Client: What surface does this antibody Fv cover on its target, a DUF4258 domain-containing protein from Chloroflexota?

The target sequence is: MPYRVSNHAREEAQRRGIPMELIQQVMASPGQIVAAHRGRNAYQSKVEIDGALYLVRIIVELGDPTSIITVYRTSKIEKYWSSDE

The starting binder is: VH: DVQLQESGPSLVKPSQTLSLTCSVTGDSIRRQVWSWIRKFPGNRLEYMGYVASNDITYYNPSLKSRISITRDTSKNQYYLDLNSVTTEDTATYYCANPQLGYWGQGTLVTVSA VL: DIVLTQSPATLSVTPGNSVSLSCRASQSVFSLLHWYQQKSHESPRLLIKYAKTLASGIPSRFSGSGSGTDFTLSINSVETEDFGMYFCQQAASAPPTFGGGTKLEIK

Here is the predicted structure of the unmutated complex.
């Protein structure tokens, strides 16, 4: 599954302490794929980081290849995991 | 209590399309990632692919020109189509969400003339 | 694709003894390695996720360790219900791949 990491997404991952191997994991085996703003999609998974549970969200624009636009992690798991829209 | 159940033919002739249905009960399929996984004789497991929301799919490159995974959220079902089968496609087929630990019981499909 | 090599292929053990099963990856999978148990005529059952986290409902006699390329599943004081096949699976790179399995059988 080829994808491209934008310079912005790479910078945001570094700033937010999200290692590239975690991005690789979520893209390879996403827990959910849900709609995001502007016709984008979020590949997301629950991940334990340093003993605490987070939701890692990878915002993509589908294409050939798919482009990763930004990444972030959040403790507000139920906001994104349980919402239907 | 989420349950997955495979259905479809147990015997398919070479060159035909293998078509299977996974029926999911106990939760909606709308948000989760739904996979097909097969186990060959001799206990080798192969991840085939998934379908997710907005009908986003992933297919194992080993199968990519032959595989299609689709879903119907109104029936709470998702499907496997594997084209141009050979005897090497004989396997037990599972529908699954492995990350959540959900697996169907598996269905043996034999490809034989 | 990432190849997972499990050893031994078969492991014979007397109930009450402890065992360790090995899974080696052809390249680093970090901690993105899961363990499954599969008994005859049953579906796979998730035992350990992310190398060491016990899945819900799994007895504490199961534990996992390792990172990178070398991983171990340990069963402390094997019970008769533990006999069957054990598979590792990596989730670090698509496609996810499985090891060839270790058969745990009564000695």
């Amino acid at each position: 599954m080829p994808y491209r990491v934008s310079n912005h997404a790479r910078e945001e991952a570094q700033r937010r302490g999200i290692p590239m191997e975690l991005i690789q994991q979520v893209m390879a085996s996403p827990g959910q794929i849900v709609a995001a703003h502007r016709g984008r999609n979020a590949y997301q998974s629950k991940v334990e980081i340093d003993g605490a549970l987070y939701l890692v969200r990878i915002i993509v624009e589908l294409g050939d290849p798919t482009s990763i636009i930004t990444v972030y992690r959040t403790s507000k798991i139920e906001k994104y995991w349980s919402s239907d829209e | 209590d989420v349950q997955l159940q495979e259905s479809g033919p147990s015997l398919v002739k070479p060159s035909q399309t293998l078509s299977l249905t996974c029926s999911v009960t106990g939760d909606s399929i709308r948000r989760q990632v739904w996979s097909w996984i097969r186990k060959f004789p001799g206990n080798r497991l192969e991840y085939m692919g998934y379908v997710a929301s907005n009908d986003i799919t992933y297919y194992n490159p080993s199968l990519k020109s032959r595989i299609s995974i689709t879903r119907d959220t109104s029936k709470n079902q998702y499907y496997l189509d594997l084209n141009s089968v050979t005897t090497e496609d004989t396997a037990t087929y599972y529908c699954a969400n492995p990350q959540l630990g959900y697996w169907g019981q598996g269905t043996l499909v034999t490809v034989s003339a | 694709d990432i190849v997972l090599t499990q050893s031994p292929a078969t492991l014979s053990v007397t109930p009450g003894n402890s065992v360790s099963l090995s899974c080696r990856a052809s390249q680093s999978v970090f901690s993105l390695l899961h363990w499954y148990q599969q008994k005859s005529h049953e579906s796979p059952r998730l035992l350990i996720k992310y190398a060491k986290t016990l899945a819900s409902g799994i007895p504490s006699r199961f534990s996992g360790s390792g990172s990178g390329t070398d991983f171990t599943l340990s069963i402390n004081s094997v019970e008769t219900e533990d006999f069957g096949m054990y598979f590792c699976q990596q989730a670090a790179s698509a496609p996810p791949t499985f090891g060839g399995g270790t058969k745990l059988e009564i000695k």

Consultant: The light chain covers a helix, while the heavy chain covers the following loop and strand and reaches toward the C-terminus. Every structure and binding outcome here is computed, and none comes from an assay. Numbering is sequential along each chain.

Client: Should I expect heavy R31N + light A91Y to boost binding?

Consultant: No, expect a decline. Heavy Arg31 in CDR-H1 hydrogen-bonds to the backbone of target Tyr80, Trp81 and Ser83, whereas asparagine only rests against Ser82. Light Tyr91 in CDR-L3 meets target Gln25 and Ser29 more fully than alanine, but neighbouring light Ala92 loses its backbone bond to target Gln24. This candidate cannot separate the two effects.

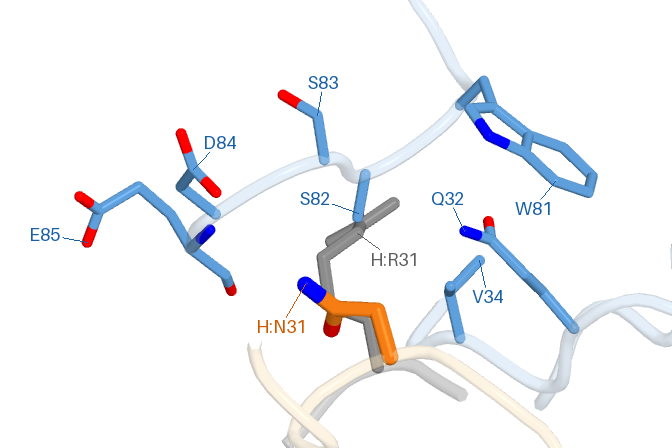
Heavy R31N, old side chain gray and new orange, with target residues including Trp81, Ser82 and Ser83 in blue. In every panel, a dashed line is a polar contact in that particular model; a bond that most other predictions lack is treated as absent in the text.

Client: Does heavy Y50W bind less or more avidly than the incumbent, our best design so far?

Consultant: Far less avidly, by prediction. Heavy Tyr50 in CDR-H2 lies against target Pro30 and Ile33. Tryptophan yields no reliable placement of the binder, so a poor fit for the larger ring is only a guess. The starting design stays.

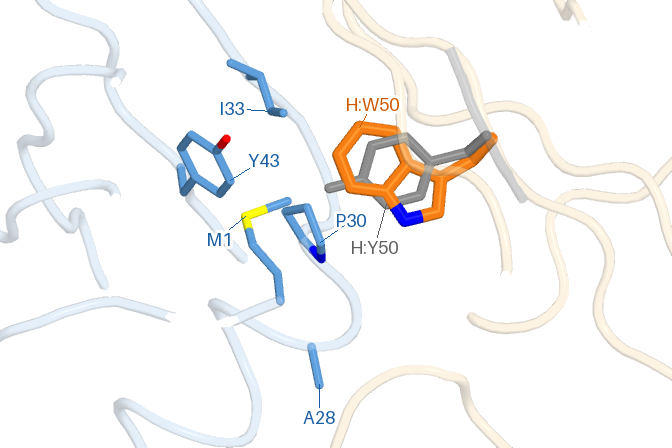
Heavy Y50W, with target Pro30, Ile33 and Tyr43.

Client: After light A94F, how well does it bind?

Consultant: Probably better than before, so this becomes the incumbent. In CDR-L3, alanine sits against target Ala28, which phenylalanine only grazes, while heavy Tyr58 gains a hydrogen bond to the backbone of target Met1. The benefit may be indirect.

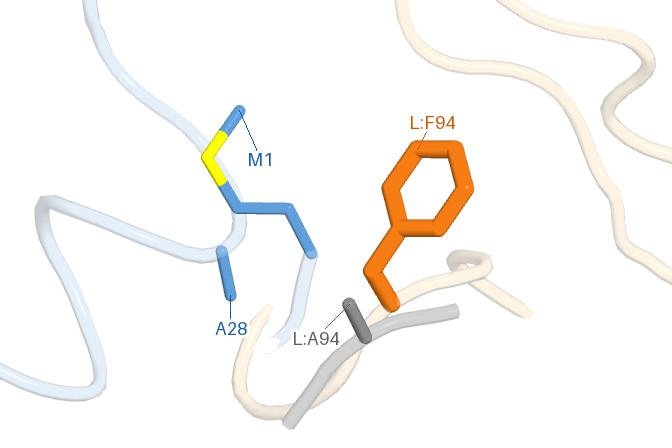
Light A94F, with target Met1 and Ala28.

Client: Is the heavy I56M candidate stronger or weaker?

Consultant: Weaker, as modelled. Heavy Ile56 in CDR-H2 contacts target Ile33, Asn41 and Leu62, and methionine loses Asn41. A branched, less flexible side chain may suit this largely hydrophobic patch better.

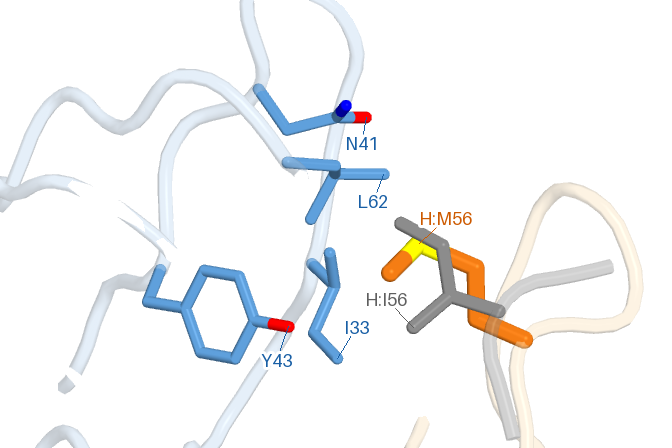
Heavy I56M, with target Ile33, Asn41 and Leu62.

Client: Should I expect a boost from heavy P98G?

Consultant: Yes, a boost is likely, and it carries forward. This CDR-H3 proline makes no lasting contact, but glycine's backbone hydrogen-bonds to target Ser29. Heavy Val33 also gains a backbone bond with target Gly31, although heavy Asn54 and Gln99 lose bonds. Removing proline's ring plausibly lets the loop settle against the target.

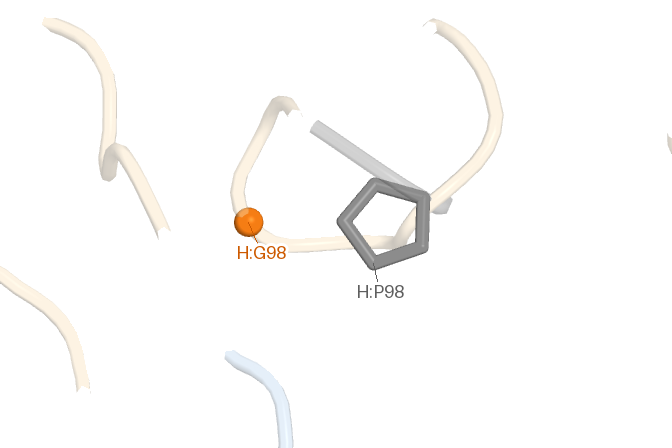
Heavy P98G, with the old binder laid onto the new pose and no target residue near enough to draw.

Client: Does light F94W bind less or more avidly?

Consultant: Much less avidly, the predictions say. Both rings only brush target Met1 and Ala28, so the contacts do not explain the drop.

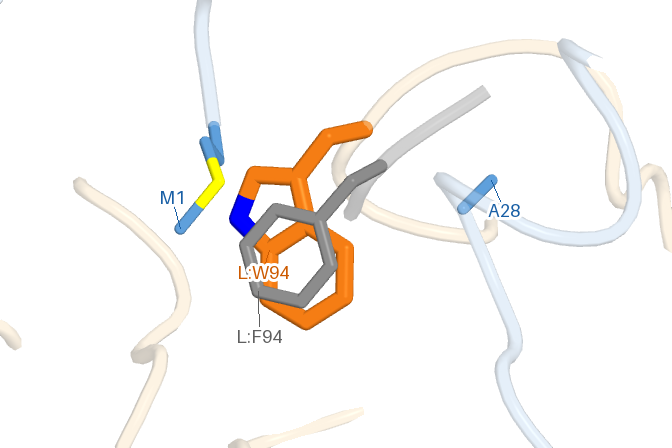
Light F94W, with target Met1 and Ala28.

Client: How well does the incumbent bind after heavy R31N alone?

Consultant: Probably far less well. Arginine's bonds to the backbone of target Tyr80, Trp81 and Ser83 disappear, as does its salt bridge with Asp84. Asparagine touches target Val34 and Ser82, but seems too short to bond with the end of that helix.

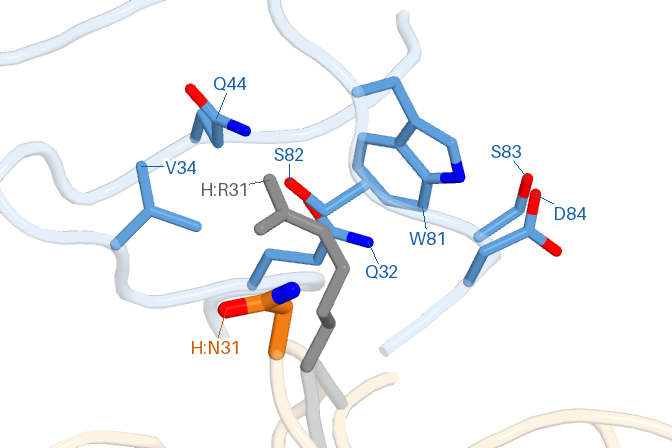
Heavy R31N, with target Val34, Trp81, Ser82 and Asp84.

Client: Is light F30Y stronger or weaker?

Consultant: Neither, it is predicted to be about on par. This CDR-L1 ring keeps its contacts with target Glu21 and Gln24 and adds a hydrogen bond to the latter, perhaps merely replacing one with water. Phenylalanine stays.

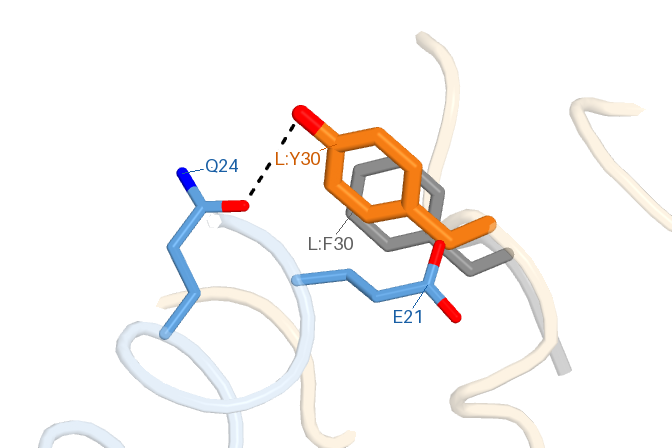
Light F30Y, with target Glu21 and Gln24.

Client: Should I expect light F94S + light P96L to boost binding?

Consultant: Yes, a boost is likely, and both join the incumbent. In CDR-L3, light Leu96 settles against target Ala28, where proline has no stable contact, while light Ser94 only skims the surface. Heavy Gln99 and light Ala92 regain bonds to target Ser29 and Gln24 respectively, and heavy Tyr58 loses its bond to target Met1. The new hydrophobic contact may help, but neither substitution is isolated.

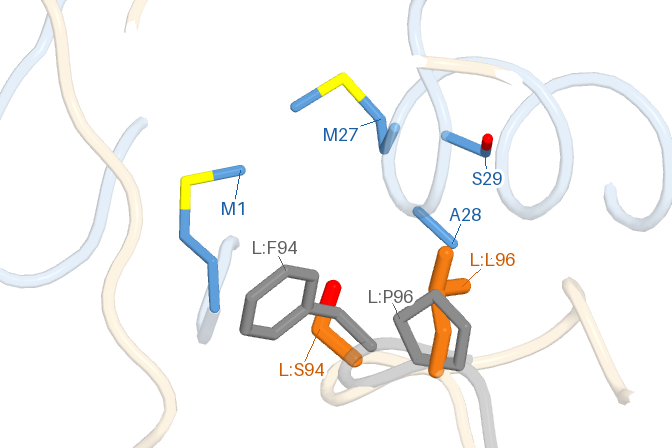
Light F94S + light P96L, with target Met1, Met27, Ala28 and Ser29.

Client: Does heavy G98Y + light L32M bind less or more avidly?

Consultant: Far less avidly, as computed. Heavy Tyr98 lies across target Ser29, Pro30 and Gly31 without glycine's backbone bond, and heavy Arg31 loses its bonds to target Tyr80 and Trp81. Light Met32 in CDR-L1 contacts target Gln25 just as leucine does. Tyrosine's bulk may displace the heavy chain, though methionine could share the blame.

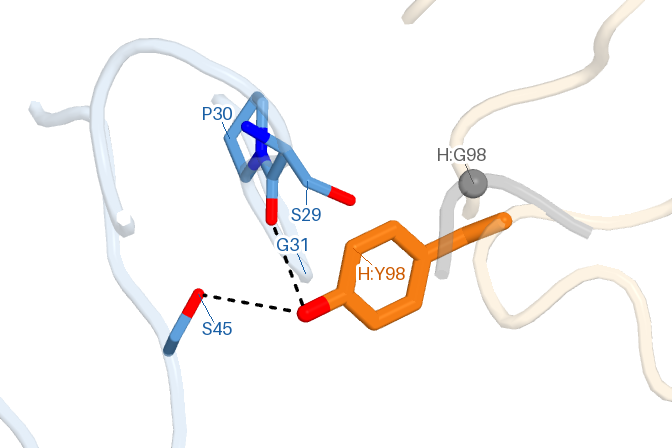
Heavy G98Y, with target Ser29, Pro30 and Gly31.

Client: After heavy R31K, how well does it bind?

Consultant: Probably less well than before. Lysine keeps the positive charge and contacts target Ser82 and Asp84, but loses the backbone bonds to Tyr80 and Trp81. Together with the asparagine result, this suggests that the site needs arginine's reach and multiple hydrogen-bond donors as well as any charge.

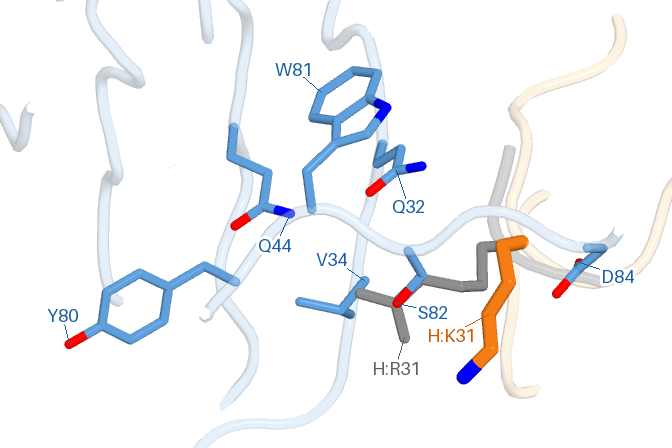
Heavy R31K, with target Tyr80, Trp81, Ser82 and Asp84.

Client: Is light F30L a stronger or weaker binder?

Consultant: Neither, expect it to roughly match the incumbent, which stays. Leucine keeps target Glu21 but loses Gln24, and heavy Gln99 loses its bond to target Ser29. An aromatic ring appears dispensable here.

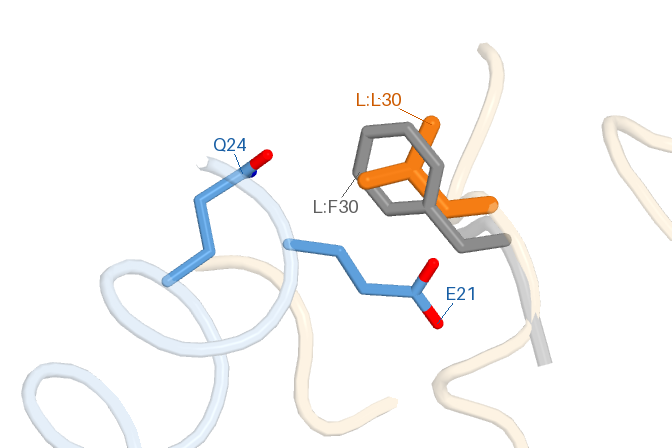
Light F30L, with target Glu21 and Gln24.

Client: Should I expect light L96Y to boost binding?

Consultant: No, expect a steep decline. Tyrosine still contacts target Ala28 and even bonds to its backbone. However, heavy Tyr50 comes off target Pro30, heavy Tyr58 leaves target Met1, and heavy Gly98 loses its bond to target Ser29. The larger ring may gain its bond by disturbing the heavy chain's fit.

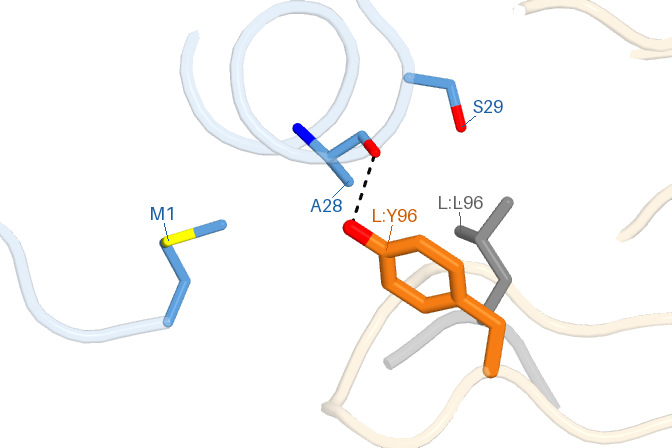
Light L96Y, with target Met1, Ala28 and Ser29.

Client: Does heavy A52I + heavy S53L bind less or more avidly?

Consultant: Far less avidly, by prediction. In CDR-H2, heavy Ala52 sits against target Ile33, and heavy Ser53 grazes target Ile33 and Val34. The candidate gives no trustworthy structure. Crowding against the strand is plausible, but cannot be pinned on either substitution.

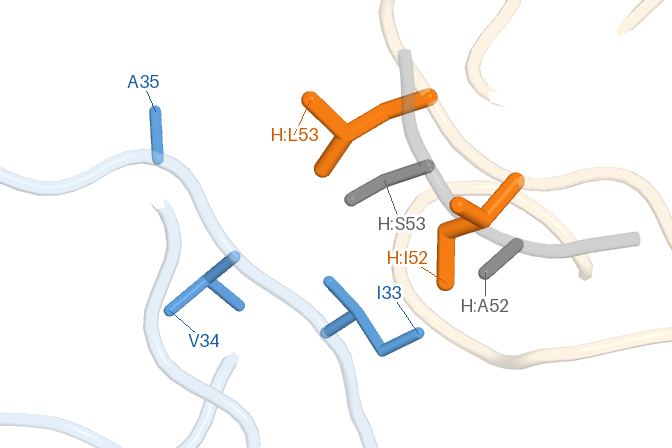
Heavy A52I + heavy S53L, with target Ile33, Val34 and Ala35.

Client: How well does it bind after light A91R + light L96F?

Consultant: Probably much less well. Light Arg91 swaps alanine's faint contacts for a hydrogen bond to target Ser29, but light Phe96 loses leucine's hold on target Ala28. Other contacts with target Met1, Gln24 and Gln25 also go. Both substitutions add bulk to CDR-L3, and either could be responsible.

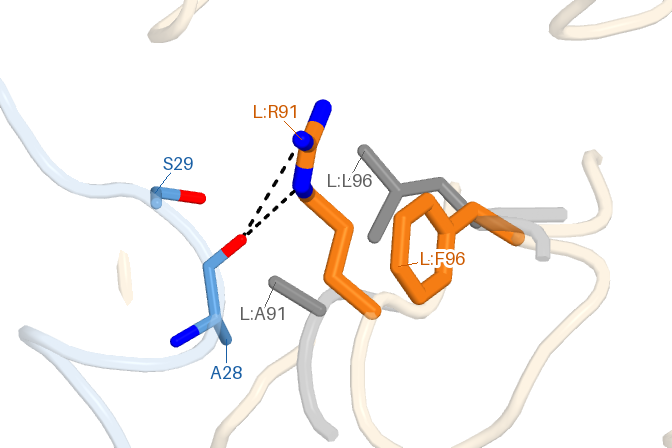
Light A91R + light L96F, with target Ala28 and Ser29 and the old binder laid onto the new pose.

Client: Is light F30H stronger or weaker?

Consultant: Neither, it is modelled as about equal, so phenylalanine remains. Histidine contacts target Glu21 and hydrogen-bonds to Gln24 instead of lying against it, while light Ala92 loses its own bond to that residue. The changes may cancel.

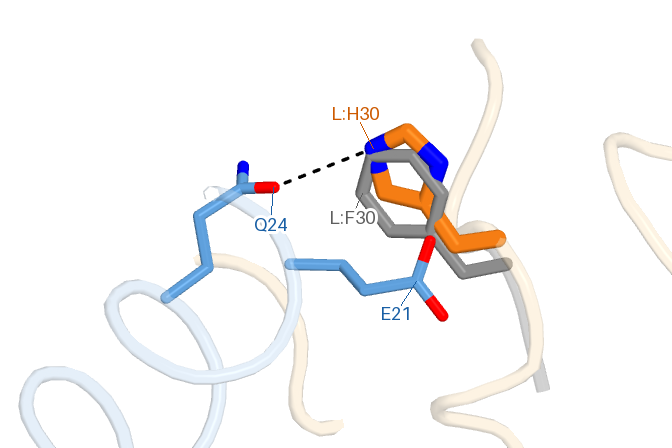
Light F30H, with target Glu21 and Gln24.

Client: Which design is best overall?

Consultant: The one carrying heavy P98G + light A94S + light P96L relative to the start. It is predicted to bind far better than the starting design, with a confidently modelled interface.

Its sequence is: VH: DVQLQESGPSLVKPSQTLSLTCSVTGDSIRRQVWSWIRKFPGNRLEYMGYVASNDITYYNPSLKSRISITRDTSKNQYYLDLNSVTTEDTATYYCANGQLGYWGQGTLVTVSA VL: DIVLTQSPATLSVTPGNSVSLSCRASQSVFSLLHWYQQKSHESPRLLIKYAKTLASGIPSRFSGSGSGTDFTLSINSVETEDFGMYFCQQAASSPLTFGGGTKLEIK

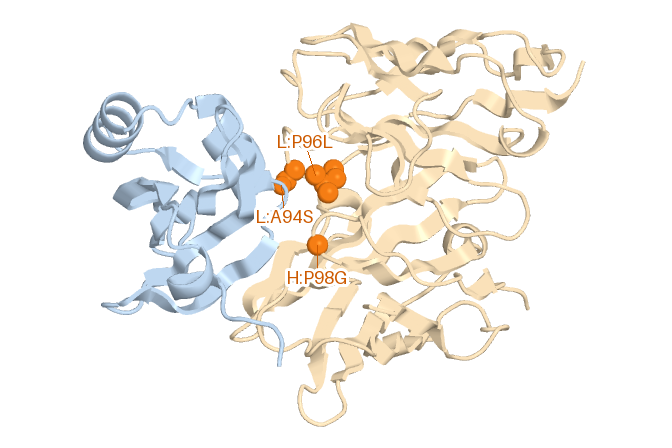
The final complex, with the target pale blue, the binder pale orange and side chains that differ from the start as orange spheres.

Client: What does this target want from a binder?

Consultant: The predictions favor arginine at heavy 31 to bond with the backbone of target Tyr80 and Trp81, and glycine at heavy 98 to approach target Ser29. Around target Pro30 and Ile33, they favor keeping heavy Tyr50, branched Ile56 and the small pair Ala52 and Ser53. Near target Ala28, they favor light Leu96 paired with Ser94. Light 30 is tolerant, with phenylalanine, tyrosine, leucine and histidine faring alike.

They disfavor asparagine or lysine at heavy 31, methionine at heavy 56, tryptophan at heavy 50 or light 94, and tyrosine at light 96. Extra bulk at heavy 52, 53 or 98, or at light 91, is suspect too, though seen only in paired substitutions. Judge any new hydrogen bond alongside the contacts it displaces.